Substitutions in a nanobody designed against the bacterial UPF0235 protein C4532_01160

Target sequence: MAYLQGTEQGTVVNVRVQPRSSVNGVAGVADDCLKVRVNAPPIEGAANEACRELLAKAFGIGKARVEILSGSKSRTKRILLKNLDEGTASDRIARLLQEYRPKR

Starting nanobody sequence: QVKLEESGGGSVQAGGSLRLSCAASGHTLSGGDVGWFRQVPGKEREGVARIRISSGSTWYADSVRDRFTISQDNAKNTVYLQMNSLKLEDTAIYYCTLMRRIGNTDSFVILVWGQGTQVTVSS

The target site comprised strand residues (Q18, G25 to G28, R37), helical residues (L54, K57, A58, L96, L97) and loop residues (S22 to N24, R75, Q98 to Y100). Each chain was numbered sequentially, without an antibody numbering scheme. All structures and binding changes were computed, not measured. Every substitution was in the nanobody, and each variant was built on and compared with the best design so far, called the template.

The first variant combined M99I and R100H in CDR3. M99 had rested on target V23, while R100 formed a salt bridge with target E99 and a hydrogen bond to the target's L96 backbone. The predicted effect on binding was strongly unfavorable. No reliable binding mode emerged, perhaps because histidine lacks arginine's reach and dependable charge, although M99I may have contributed.

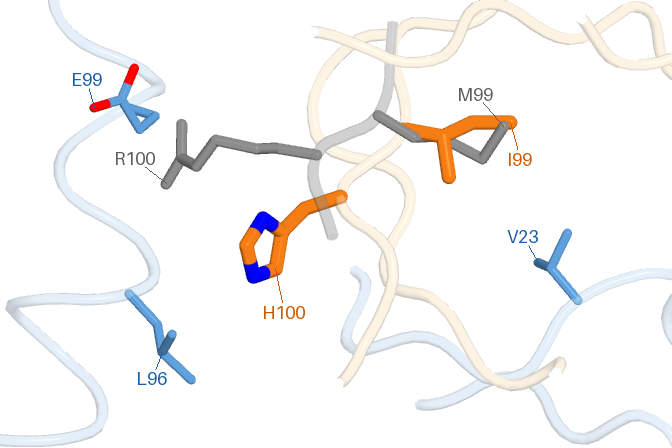
R100H and M99I superposed on the template's pose, with old side chains gray, new ones orange and target V23, L96 and E99 blue. In every panel, a dashed line is a polar contact in that particular model; the description keeps to bonds found in a majority of the models.

L29F in CDR1 and I53M in CDR2 were tested with T105S and S107V in CDR3. L29 and I53 had no consistent target contact, whereas T105 lay against target K57 and S107 against target N24. This variant was expected to bind more weakly than the template. Its placement was uncertain, leaving the responsible substitution unidentified.

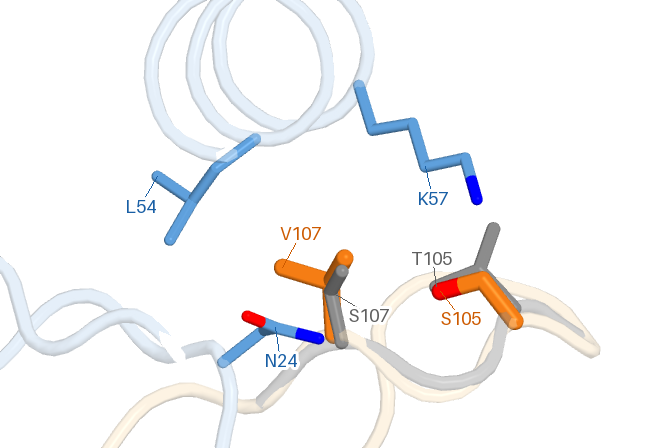
S107V and T105S with target N24, L54 and K57.

R100H was next paired with I110W. Besides the arginine's polar contacts, this involved an isoleucine that touched target A27 and R37 and hydrogen-bonded to target V26, backbone to backbone. Modelled engagement fell sharply. The complex could not be placed reliably; tryptophan may have crowded the strand, but the loss of arginine was an equally possible cause.

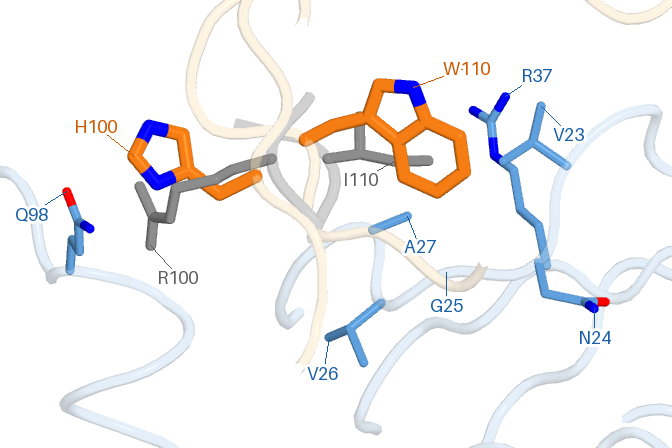
I110W and R100H with target V23 to A27, R37 and Q98.

I102F and L111I altered two hydrophobic CDR3 residues. I102 had contacted target K57, A58 and L96, and L111 target Y100. The pair raised predicted affinity and became the template. F102 kept the isoleucine's partners and also reached target V26 and L54, while I111 stayed on target Y100. The ring plausibly filled the hydrophobic space between helices and strand more completely, though its effect was not isolated.

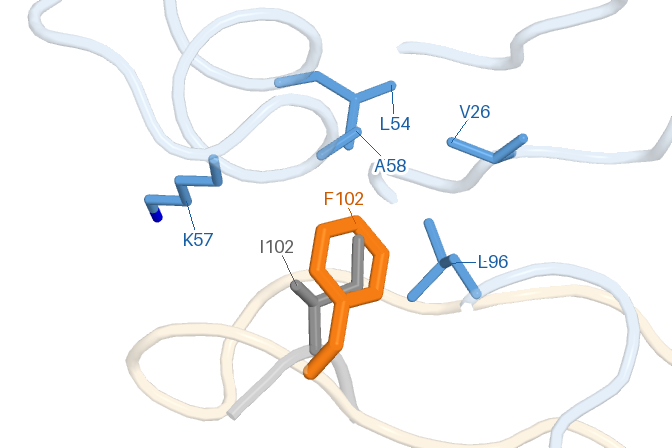
I102F with target V26, L54, K57, A58 and L96.

G31R and G32R in CDR1 were combined with D106F and F108H. The G31 backbone had hydrogen-bonded to target Y100, which G32 grazed, and D106 lightly touched target N24 and K57. F108 lay on target V23 and shared backbone hydrogen bonds with target N24 and V26. The computed effect was very unfavorable, and no dependable pose was found. Bulky replacements for the glycines or a more polar ring beside target V23 could each have interfered.

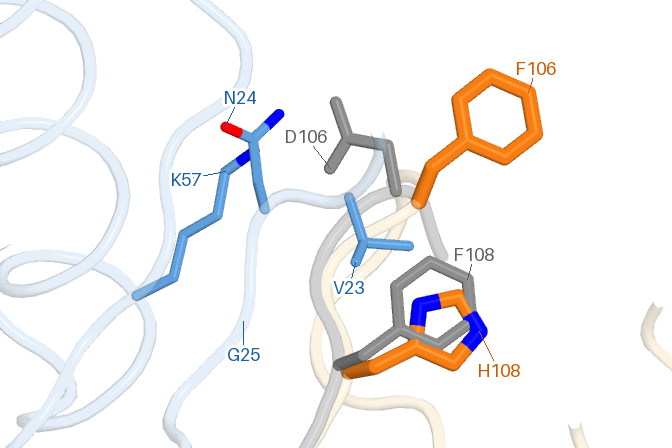
F108H and D106F with target V23, N24, G25 and K57.

L98H and T105N changed CDR3 residues that had no persistent target contact in this template. Tighter binding was predicted, and both were carried forward. Neither new residue made a lasting contact, and nanobody E44 lost its hydrogen bond to target Q18, so the contacts did not explain the gain.

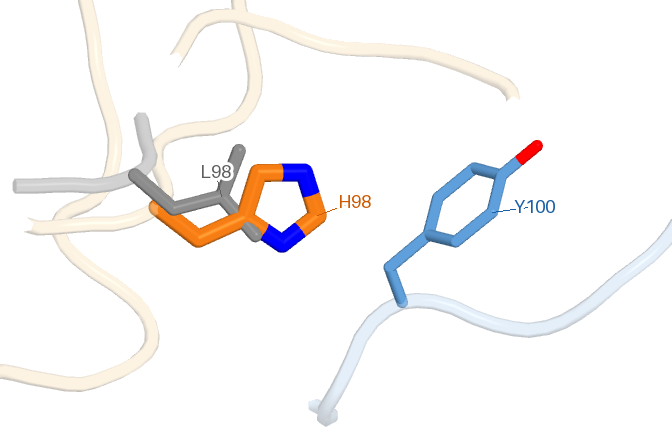
L98H with target Y100.

R100H was then combined with F102Q. R100 now hydrogen-bonded to the target backbone at L96 and Q98, and F102 occupied the hydrophobic space bounded by target V26, L54 and L96. Predicted engagement weakened greatly. No binding mode was well defined, consistent with shortening a hydrogen-bond donor while putting a polar amide among nonpolar groups.

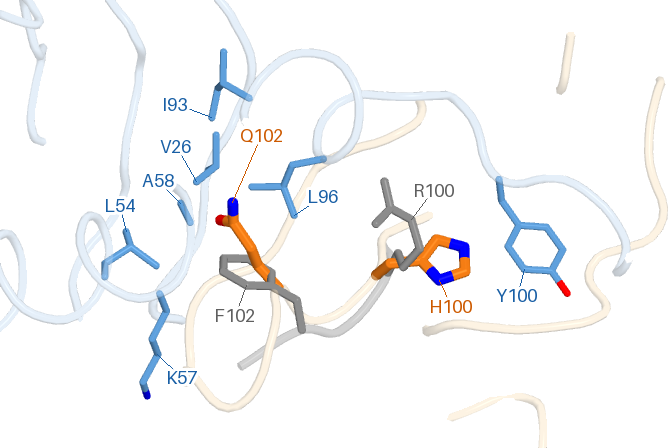
F102Q and R100H superposed on the template's pose, with target residues including V26, L54, L96 and Y100.

R100L and V109F replaced the same arginine and a valine that sat against target L96 and L97. Together they lowered computed affinity substantially. L100 touched target Y100, and F109 added target V26 and I93 to the valine's partners. Leucine's side chain cannot donate hydrogen bonds, and the extra nonpolar contact apparently did not compensate for those lost.

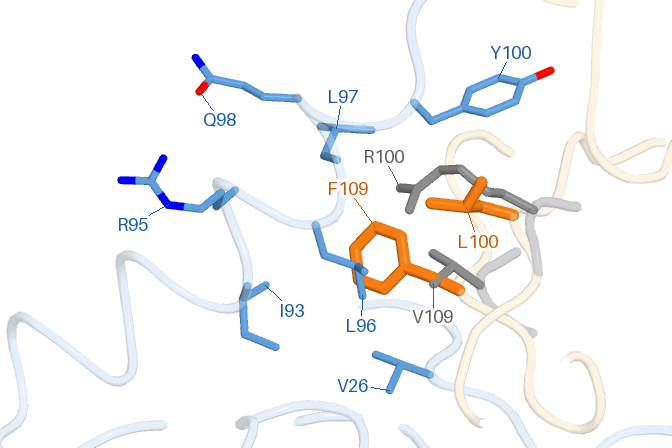
V109F and R100L with target residues including V26, I93, L96, L97 and Y100.

F102I restored the original isoleucine in place of the ring between the target's helices, and D106T replaced an aspartate that now formed a salt bridge with target K57. The modelled effect was strongly unfavorable, with no trustworthy pose. Since the starting design had accommodated I102, losing the negative charge may have added to the cost of reduced packing.

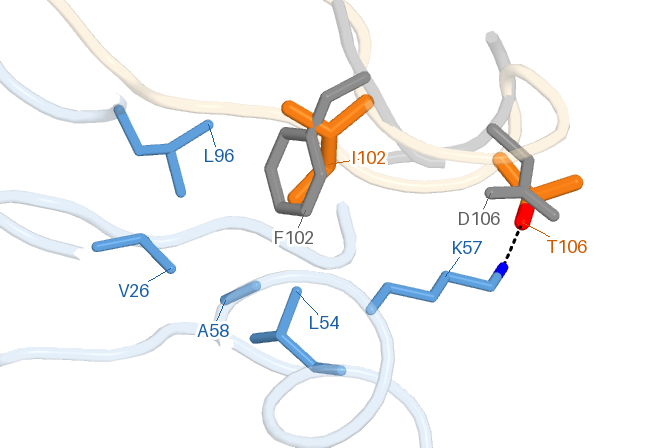
F102I and D106T with target V26, L54, K57, A58 and L96.

R50K in CDR2 accompanied F108L. R50 had only brushed target S22 and V23, while F108 covered target V23 and paired with the adjacent backbone. Much weaker binding was expected. K50 made no regular contact, but L108 retained the phenylalanine's partners, and nanobody F37, G47 and V109 gained contacts with target V23, S22 and V26, respectively. The contacts therefore offered no clear explanation.

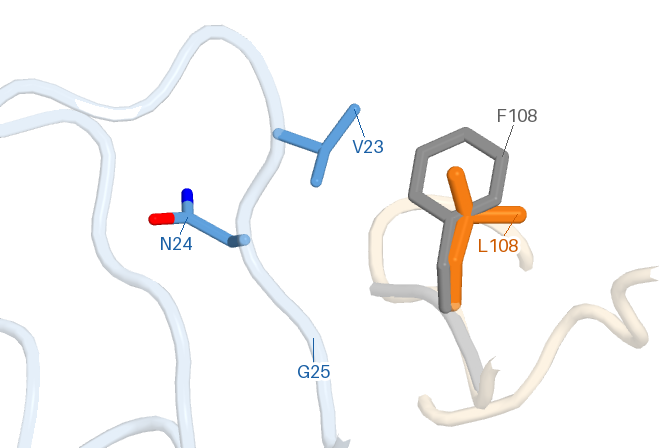
F108L with target V23, N24 and G25.

G103P and S107T affected lightly engaged CDR3 residues: both had grazed target K57, and S107 also target N24 and L54. Computed engagement dropped steeply, and the nanobody's position was unresolved. Proline and the branched threonine both restrict backbone geometry and may have disfavored the loop's bound shape.

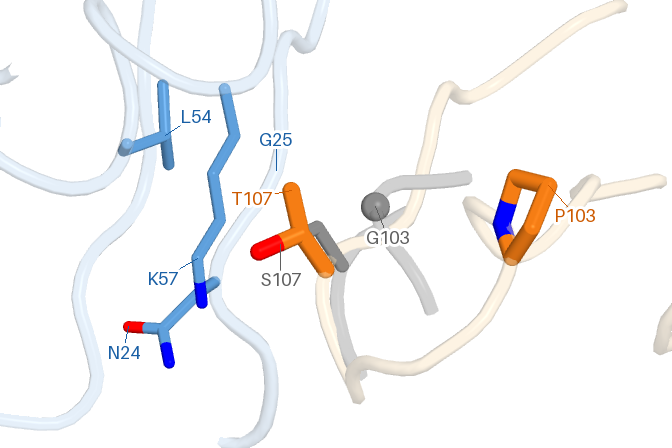
S107T and G103P with target N24, G25, L54 and K57.

Another variant carried G31A, D106E, F108L and V109F. G31 now lacked a stable contact, D106 paired with target K57, F108 lay along target V23 to V26, and V109 met target L96 and L97. The set greatly reduced predicted affinity and gave no credible pose. Resizing several nearby contact residues may have spoiled their joint fit.

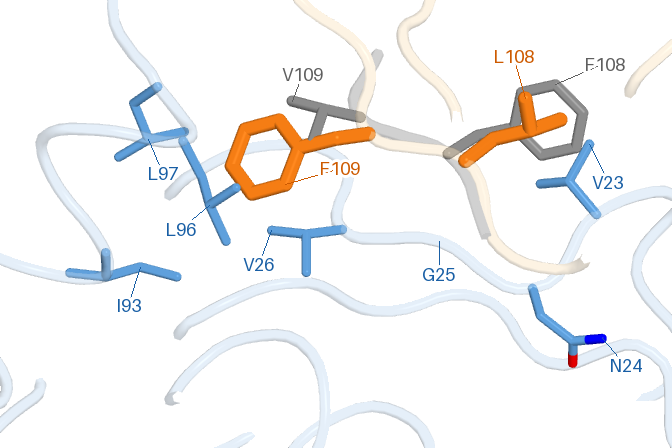
F108L and V109F with target V23 to V26, I93, L96 and L97.

F102Y and D106E added a hydroxyl to the ring packed near target V26 and L54 and lengthened the acid paired with target K57. The predicted effect was unfavorable. Y102 hydrogen-bonded to the target's L54 backbone but no longer packed against V26 or L54. E106 kept the salt bridge but approached the like-charged target E53. Poorer packing, repulsion or both could account for the decline.

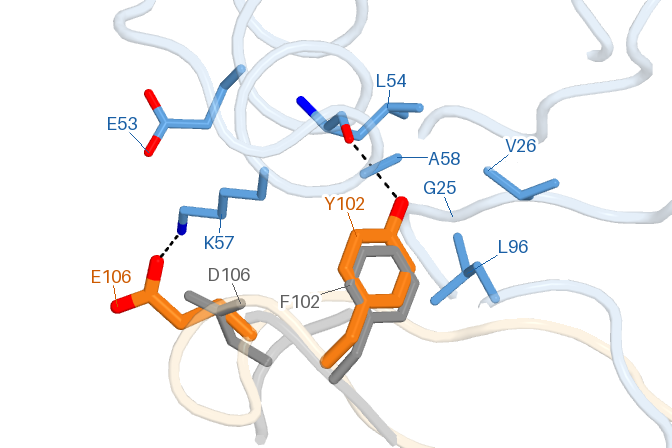
F102Y and D106E with target residues including V26, E53, L54 and K57.

F102Y was also tested with D106S, V109D and I110L. The original residues had supplied the aromatic packing, the salt bridge to target K57, contact with target L96 and L97, and contact with target V26 and A27, respectively. Far weaker binding was predicted, without a settled pose. Removing the salt bridge and placing a charge against leucines were both plausible liabilities.

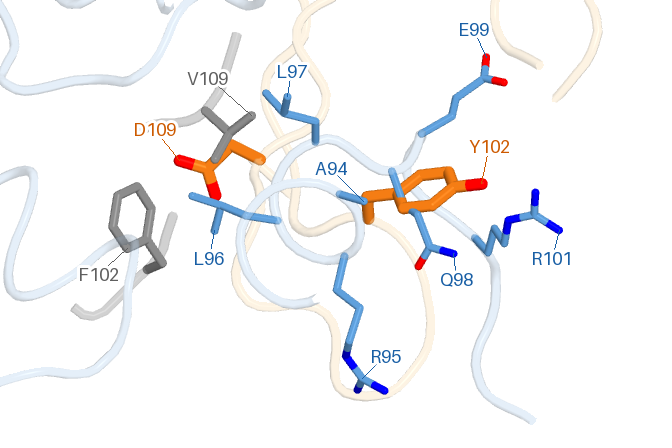
F102Y and V109D superposed on the template's pose, with target A94 to E99 and R101.

G31F, R100K, G103D and I110F were introduced together. G31 had no sustained contact, R100 bonded to the target's L96 and Q98 backbone, G103 skimmed target K57, and I110 adjoined target V26 and A27. Modelled engagement declined markedly. F31 remained unengaged, D103 formed a salt bridge with target K57, and F110 additionally reached target V23, G25 and R37. K100 touched target Y100 but lacked the arginine's hydrogen bonds, suggesting that positive charge alone might not suffice there.

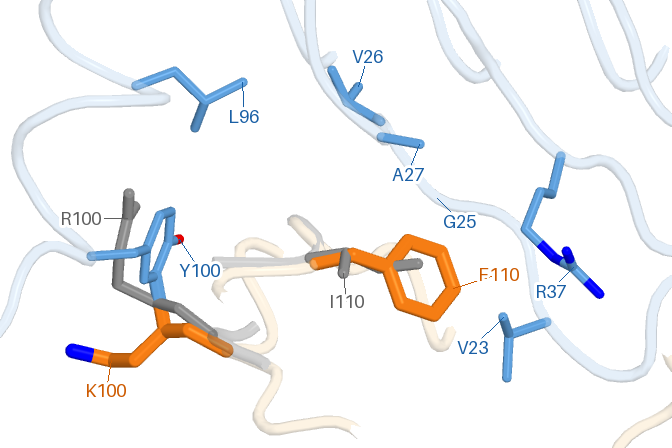
I110F and R100K with target residues including V23, G25, A27, R37 and Y100.

G31N, R100P, F102T and V109G changed the unengaged CDR1 glycine and three CDR3 residues that had all contacted target L96. The combination cut computed affinity severely. No reliable complex was obtained, probably because hydrogen bonding and much of the nonpolar surface around target L96 were removed at once.

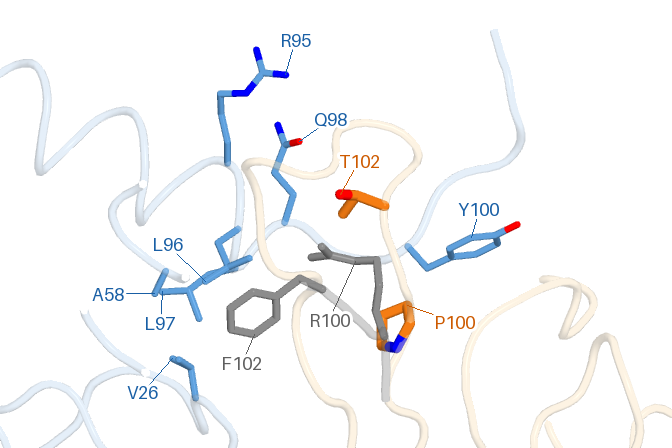
F102T and R100P superposed on the template's pose, with target V26, A58, R95 to Q98 and Y100.

T28F in CDR1 was combined with N104G, I110L and V112T in CDR3. Of the original residues, only I110 had consistently touched the target, at V26 and A27. The predicted effect was favorable, and this variant became the template. L110 kept the backbone bond to target V26 and exchanged A27 for V23, G25 and R37. T112 grazed target E99, while F28 and G104 made no lasting contact. Nanobody M99 and I111 gained packing on target V23 and A27, respectively, and the G103 backbone bonded to target K57. CDR3 may have seated better as a whole, but no single substitution could be credited.

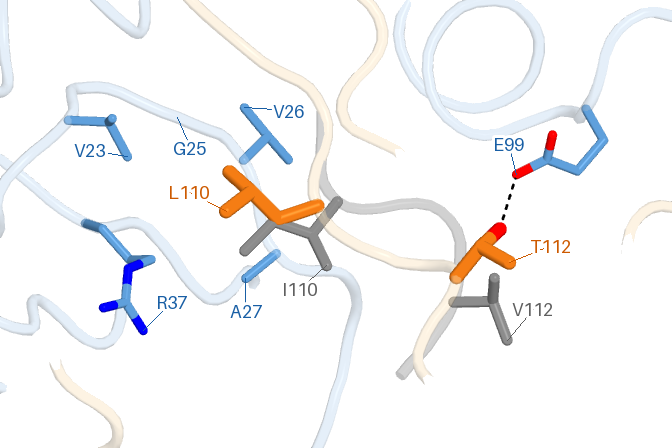
I110L and V112T with target V23, G25, V26, A27, R37 and E99.

This last variant was the best overall, carrying T28F, L98H, I102F, N104G, T105N, I110L, L111I and V112T. Its predicted binding was far better than that of the starting design, although its modelled interface was only moderately certain.

Final nanobody sequence: QVKLEESGGGSVQAGGSLRLSCAASGHFLSGGDVGWFRQVPGKEREGVARIRISSGSTWYADSVRDRFTISQDNAKNTVYLQMNSLKLEDTAIYYCTHMRRFGGNDSFVLITWGQGTQVTVSS

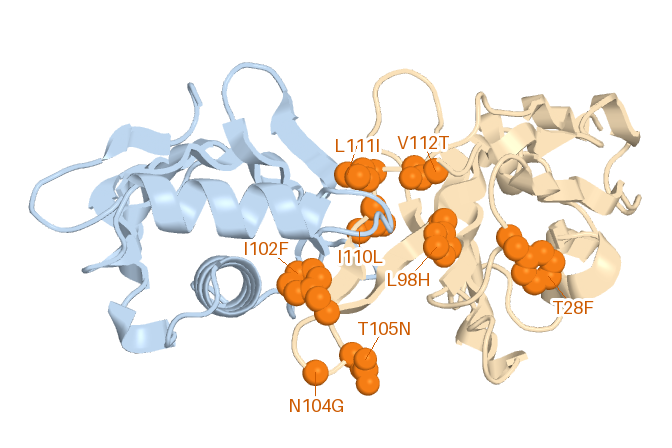
The final complex, with the target pale blue, the nanobody pale orange and side chains differing from the start as orange spheres.

The predictions favored an interface led by CDR3, with the backbone of nanobody residues 108 and 110 paired to target N24 and V26. The preferred side chains were phenylalanine at 102 among target V26, L54, K57, A58 and L96; arginine at 100 to reach the target's L96 and Q98 backbone; and the short aspartate at 106 for target K57. Nonpolar F108 and L110 covered target V23, V109 met target L96, I111 met target A27 and L97, and the flexible G103 was retained. Unchanged nanobody F37, E44, R45 and W59 supplied further contacts with target Q18, S22, R37 and R75.

The predictions disfavored variants that replaced R100, D106 or F108, made position 102 smaller or more polar, changed V109, or put an aromatic residue at 110. Additional contacts alone did not ensure better predicted binding. Because every variant carried several substitutions, these preferences remained inferences from combinations.